R110 sits on a strand of 8-oxo-dGTP diphosphatase from Candidatus Roizmanbacteria, offering a binder a positive charge, hydrogen bond donors and a long side chain to lean against. Just before it in this target come the acidic E107 and D108 and the aromatic F109.

The target sequence is: MYEQYLIVYCLAAFIIDSKNRILIVKKSSSEQIDAGMWVVPGGKVHQDEHVVDALKREVKEEVGLSVVSFQWIGEDVFKNSGKYFHGAHFMCKVKSSKKIVLENKLEDFRWITKNEVDGFQIPKGIKRDILNVFKNYRLQ

The binder is a 115-residue nanobody, starting from: QVQLQESGGGLVQAGGSLRLSCAVSGISFSGSSMYWYRQAPGKQRELVAIITKKGSIDYADSAKGRFTISRDNTKNTVYLQMDNLKPEDTAVYYCNALYNTLEYWGQGTQVTVSS

The predicted pose of the binder on its target:
């Protein structure tokens, strides 16, 4: 007899622009996870969807940008509402960062430098990975 | 022409209060998210407080409990009420607006807190 677990597969996109800034977005206070906090673009991987396709889809849907390159940089695991969430974290570059079109669940956005990170209310795991991207991927 | 004009800075004793104002013209104020930043001598510019175009408010840890950001869309003005001021709050305070993906900065106003 096999044991079964309910796992929600999701992703986060750490998008770097040509000025070595990372895109953060402010979630609505009505959201279930990280309500009102500054996070990076991301969402659920759908059934029958490859994670890279989900990455490109979520970035386009949430902020209107087109991913042209990506690298896996880690993961986060958490429990919410009786479900286990496994989030793949990707560092990304986009074709153009010029026009942001926010999905209606997102209240605002900002391109931030390393020195600005500590001023924003960002979940601990996402903040760690933002700082790691600045430390290890700045010149790439 | 877009203009962000800060006022209300000055010299104050530790424990005192100041209210900064930033009047905005040349863009839709109600469509702008407004920020206060500060820069102390020899340090990098740092975020202090945020009030988004939808009215949501955030504070940097250094400002929580002491500073209050607010906006008046009828006067196209954002405010920063700073209470219980400390010498480490000494800095140039800058108003910043994000409108339609573009950032606009004010000239800054000096705040000096004496011990």
């Amino acid at each position: 007899m096999y044991e079964q677990y309910l796992i929600v597969y999701c992703l986060a996109a750490f998008i770097i622009d040509s000025k070595n800034r990372i895109l953060i977005v402010k979630k609505s206070s009505s959201e279930q996870i990280d309500a009102g906090m500054w996070v990076v673009p991301g969402g659920k991987v759908h059934q029958d969807e490859h994670v890279v396709d989900a990455l490109k889809r979520e970035v386009k849907e949430e902020v209107g940008l087109s991913v042209v390159s990506f690298q896996w940089i880690g993961e986060d695991v958490f429990k919410n509402s009786g479900k286990y969430f496994h989030g793949a974290h990707f560092m990304c570059k986009v074709k153009s960062s010029k026009k942001i079109v926010l999905e209606n669940k997102l209240e605002d956005f900002r391109w931030i430098t390393k020195n600005e990170v500590d001023g924003f209310q960002i979940p601990k795991g996402i903040k760690r990975d933002i700082l790691n991207v600045f430390k290890n991927y700045r010149l790439q | 022409q877009v203009q962000l004009q800060e006022s209300g800075g000055g010299l104050v004793q530790a424990g005192g209060s100041l209210r900064l104002s930033c009047a905005v013209s040349g863009i839709s104020f109600s469509g702008s998210s407004m920020y206060w930043y500060r820069q102390a001598p020899g340090k990098q510019r740092e975020l202090v407080a945020i009030i988004t175009k939808k009215g949501s408010i955030d504070y940097a840890d250094s400002a929580k409990g002491r500073f209050t950001i607010s906006r008046d869309n009828t006067k196209n003005t954002v405010y920063l009420q700073m209470d219980n001021l400390k010498p480490e709050d000494t800095a140039v305070y800058y108003c910043n607006a994000l409108y339609n993906t573009l950032e606009y900065w004010g000239q800054g106003t000096q705040v000096t807190v004496s011990s």

Numbering runs sequentially along each chain, not by an antibody scheme. All structures and outcomes here come from computation, not from an assay. Each candidate is built on the best design so far, the parent sequence, and compared with it.

## Tyrosine at 54

Consider K54Y in the binder's CDR2. Does it raise, lower or preserve predicted binding? It lowers it sharply.

K54 only grazes the target's N104, L106 and E107. A rigid ring may fit poorly here in this sequence, but the candidate has no reliable pose to reveal the cause.

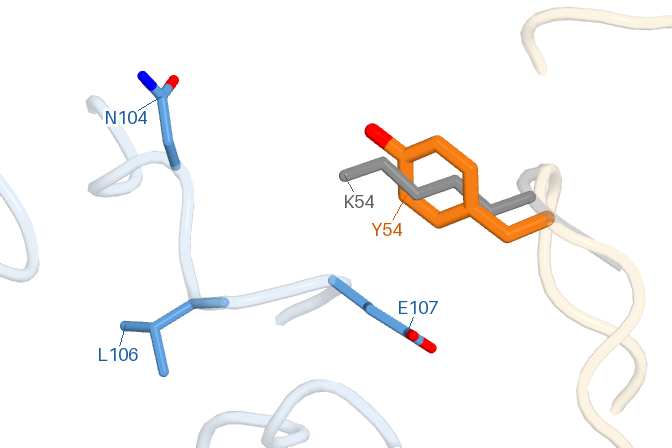
K54Y beside target N104, L106 and E107, with the old side chain gray, the new one orange and target residues blue. Each close-up shows one of several predicted models, with close polar atoms joined by dashes; only those that persist from model to model count as bonds in the text.

## Across three loops

What's the predicted outcome of S33K, Y35G, K54R and E103L? A large reduction.

In the parent sequence, S33 and Y35 hydrogen-bond to target D108, while E103 forms a salt bridge with target R110. Glycine and leucine cannot supply those side-chain bonds, which may be why the binder's placement becomes uncertain.

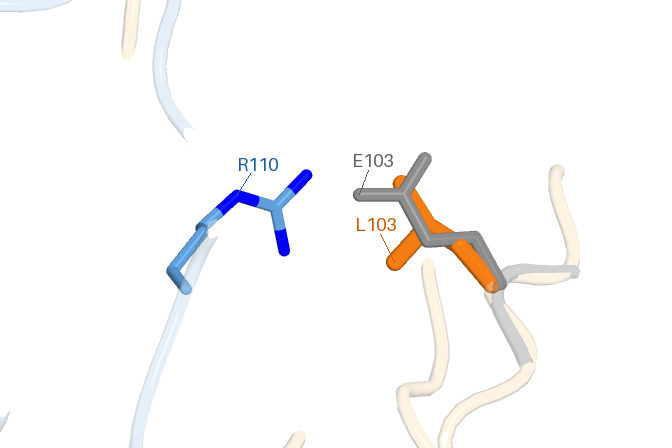
E103L near target R110, overlaid on the parent's pose.

## Aspartate at 33

In what direction, if any, would S33D move predicted binding? Steeply downward.

This CDR1 serine hydrogen-bonds to target D108. Aspartate would put two negative charges together, so repulsion is a likely explanation, though no dependable structure confirms it.

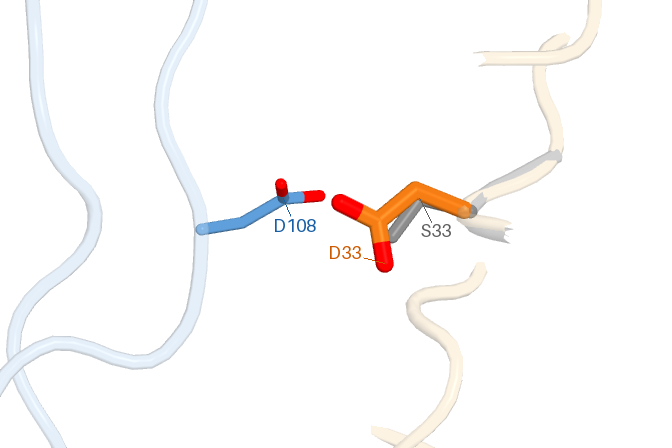
S33D near target D108, overlaid on the parent's pose.

## Positions 28, 54, 101 and 103

Do S28T, K54Y, T101N and E103D improve on the parent sequence? Yes, predicted binding improves greatly.

In CDR3, T101 rested against target F109. N101 keeps that contact, adds K99 and I100, and hydrogen-bonds to the I100 backbone, a job that suits an amide. The shorter D103 retains the salt bridge to target R110, although binder Y37 stops leaning on that arginine. Y54 lies against target E107, and T28 has no lasting contact.

K54Y did badly alone, so its effect apparently depends on its company. No mutation can take sole credit, and all four carry forward.

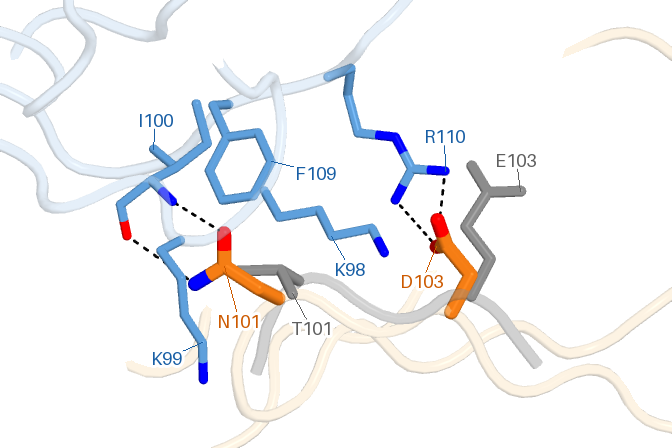
T101N and E103D with target K98, K99, I100, F109 and R110.

## Positions 29, 54, 101 and 103

Consider F29V, Y54K, N101T and D103K. Does expected binding rise, fall or hold? It falls a long way.

No convincing pose emerges. F29 had no stable contact, but Y54 and N101 both touched the target. Lysine at 103 also replaces the acidic partner of target R110 with a like charge, a plausible source of trouble.

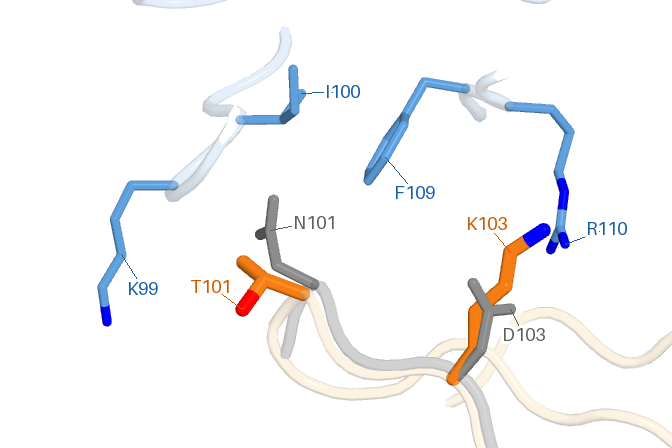
N101T and D103K overlaid on the parent's pose, near target K99, I100, F109 and R110.

## Mostly CDR2

What do Y54K, S56T, D58S and D103E do to predicted binding? They reduce it heavily.

Binder S56 hydrogen-bonds to target E107, and binder D58 to target W38. Threonine may crowd the first bond and serine may fall short of the second, but the candidate's pose is too uncertain to tell.

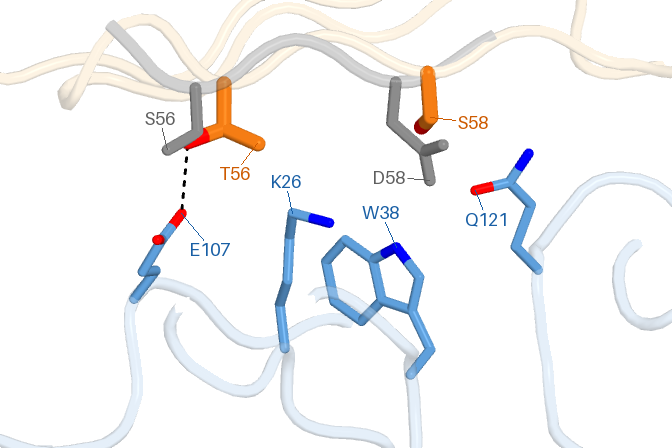
D58S and S56T with target K26, W38, E107 and Q121.

## Mostly CDR3

Which way, if any, do Y54K, N101T, L102D and D103E move modelled binding? Downward.

K54 still touches target E107, E103 still pairs with R110, and D102 finds no steady partner. T101 contacts target K98 and F109 but lacks the bond to the I100 backbone. That loss may contribute, even though binder Y37 gains a hydrogen bond to target E116.

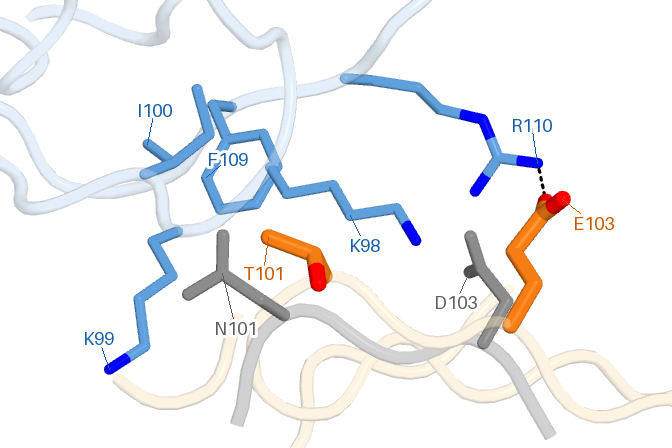
N101T and D103E with target K98, K99, I100, F109 and R110.

## CDR1 and CDR2 together

Is predicted binding better with S33G, Y35R, S56G and Y59N? No, it declines severely.

Binder Y35 bonds to target D108 and lies along R110, where another arginine could be repelled. Glycine at 56 removes the hydroxyl that bonds to target E107. Without a trustworthy pose, these remain suspects.

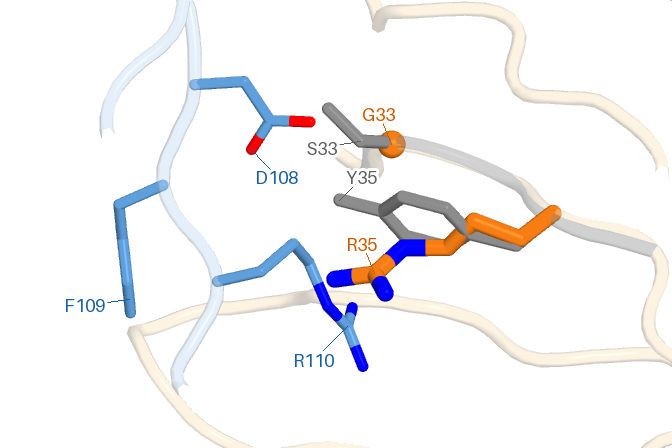
Y35R and S33G overlaid on the parent's pose, near target D108, F109 and R110.

## Positions 35, 50, 56 and 98

Consider Y35S, I50H, S56N and L98I. Do they raise, lower or preserve computed binding? They lower it greatly.

Binder I50 nestles against target W38 and F120, and binder L98 against F109. A polar histidine may suit that aromatic surface poorly, while serine lacks Y35's reach. The candidate cannot be placed with confidence.

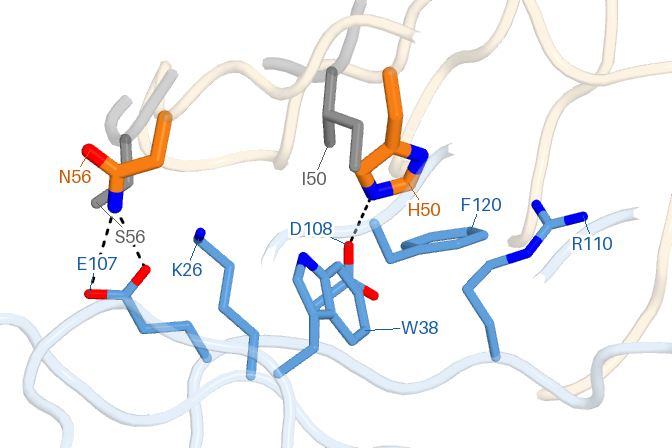
I50H and S56N with target residues including W38, E107 and F120.

## CDR1 and CDR3 together

What's the expected outcome of S33L, Y35T, L98Y and N101Y? A major reduction in binding.

The parent's L98 and N101 both touch target F109, and two tyrosines could overcrowd that spot. Threonine is also unlikely to span target D108 and R110 as Y35 does. No reliable pose settles the matter.

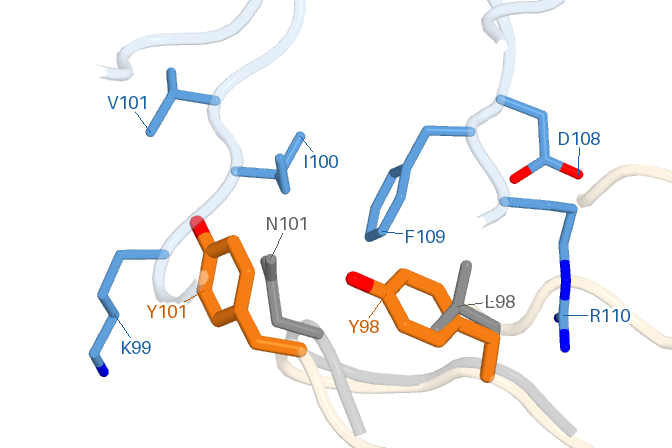
N101Y and L98Y overlaid on the parent's pose, near target residues including K99, I100 and F109.

## Aspartate at 100

In what direction, if any, would N100D move predicted binding? Strongly upward.

Neither asparagine nor aspartate at this CDR3 position touches the target consistently, so its contacts don't explain the gain. Longer-range attraction to target K98 and K99 is one possibility, and a change in loop shape is another. D100 joins the parent sequence.

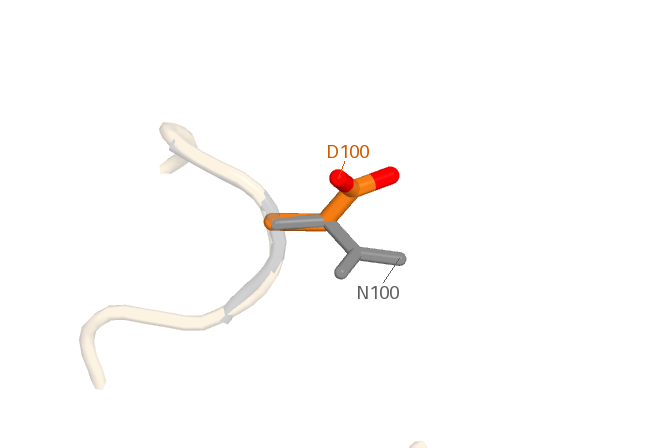
N100D, with no target residue close enough to be drawn.

## Positions 28, 54, 58 and 103

Do T28S, Y54K, D58N and D103E improve modelled binding? No, it drops sharply.

In this parent, D58 forms a salt bridge with target K26. Neutral N58 loses it, while keeping the hydrogen bond to W38 and adding one to the Q121 backbone. K54 merely brushes the target.

Binder Y37 gains bonds to target R110 and E116, but binder Y35, R45 and D61 lose theirs to R110, E116 and Q121, respectively. The lost charge pairs may matter, though none is tested alone.

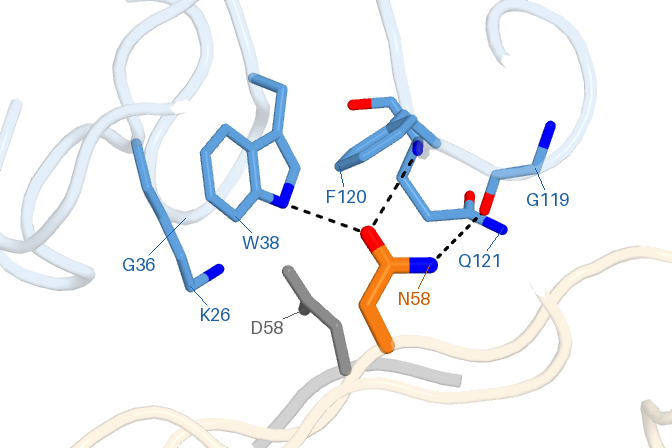
D58N with target residues including K26, W38 and Q121.

## Histidines and glutamates

Consider Y35E, Y59H, N101H and D103E. Does predicted binding rise, fall or hold? It falls steeply.

Y35 hydrogen-bonds to both target D108 and R110 in this parent. Glutamate might suit the arginine but repel the aspartate, and histidine may not reproduce N101's bond to the target backbone. The pose is too doubtful to check either idea.

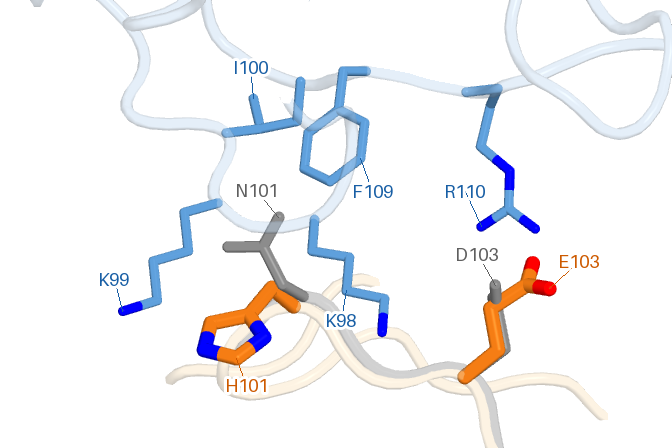
N101H and D103E overlaid on the parent's pose, near target K98, K99, I100, F109 and R110.

## Positions 35, 56, 59 and 101

What's the computed outcome of Y35R, S56Y, Y59F and N101P? A large reduction in binding.

Proline cannot donate a hydrogen bond to target I100 and may bend CDR3. The polar contacts of Y35 and S56 are also at risk, whereas Y59 bonds to target Q121 through backbone, which phenylalanine could preserve. No clear pose emerges.

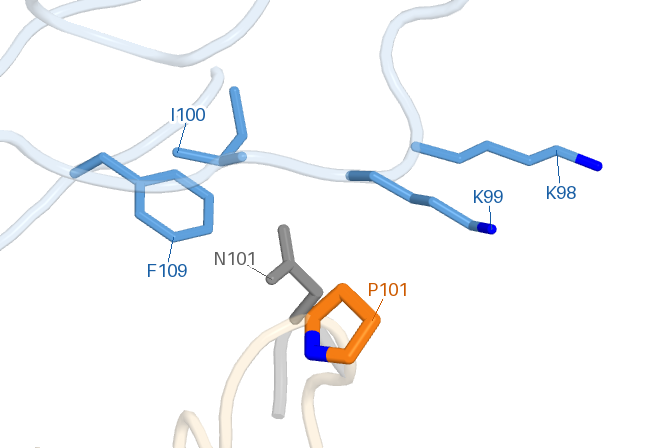
N101P overlaid on the parent's pose, near target K98, K99, I100 and F109.

## Charges in CDR2 and CDR3

Which way, if any, do Y54K, N101D, L102D and D103E move predicted binding? Far downward.

D102 gains a salt bridge with target K98, and E103 keeps the one with R110. However, D101 bonds to the target's K99 backbone and gives up N101's snug fit against K99, I100 and F109. Binder Y35 also loses its bond to R110 as Y37 gains one. The added contacts apparently do not make up for what is lost.

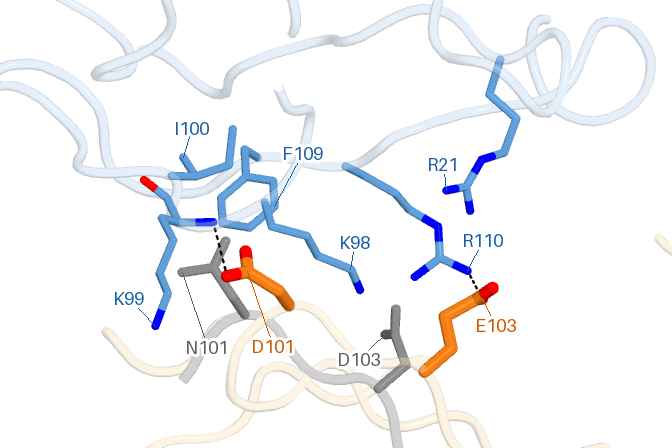
N101D and D103E with target residues including K98, K99, I100, F109 and R110.

## What this target favors

The best design carries S28T, K54Y, N100D, T101N and E103D. Its interface is modelled with confidence, and its predicted binding is far better than the starting design's.

Its sequence is: QVQLQESGGGLVQAGGSLRLSCAVSGITFSGSSMYWYRQAPGKQRELVAIITKYGSIDYADSAKGRFTISRDNTKNTVYLQMDNLKPEDTAVYYCNALYDNLDYWGQGTQVTVSS

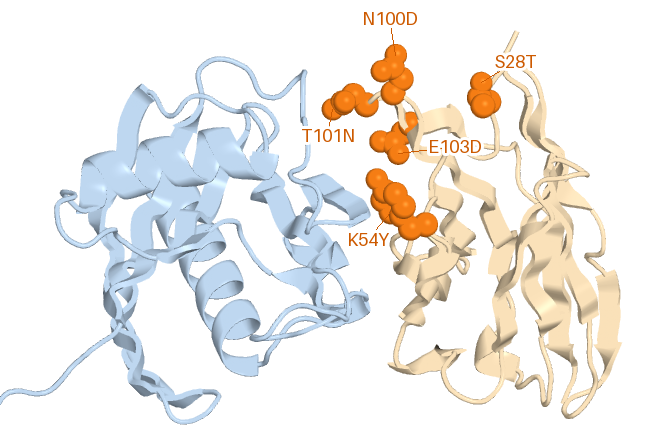
The final complex, with the target pale blue, the binder pale orange and side chains that differ from the start as orange spheres.

The predictions favor a binder that surrounds target R110 with polar partners: tyrosine at 35, which also reaches D108, asparagine at 96 and aspartate at 103. Hydrophobic L47, I50 and L98 cover the target's W38, F109 and F120. An acid at binder position 58 meets target K26 and W38, while Y54 and the small hydroxyl of S56 engage E107.

In CDR3, they favor aspartate at 100, the only gain traced to a single mutation, and asparagine at 101 against the target's I100 backbone. Y54, N101 and D103 arrived together and are best kept together, since Y54 alone fares badly.

The clearest thing to avoid is aspartate at binder position 33, beside target D108. On the weaker evidence of grouped mutations, the predictions also disfavor replacing Y35 or N101, making position 50 polar, or removing the negative charge at 58 or 103.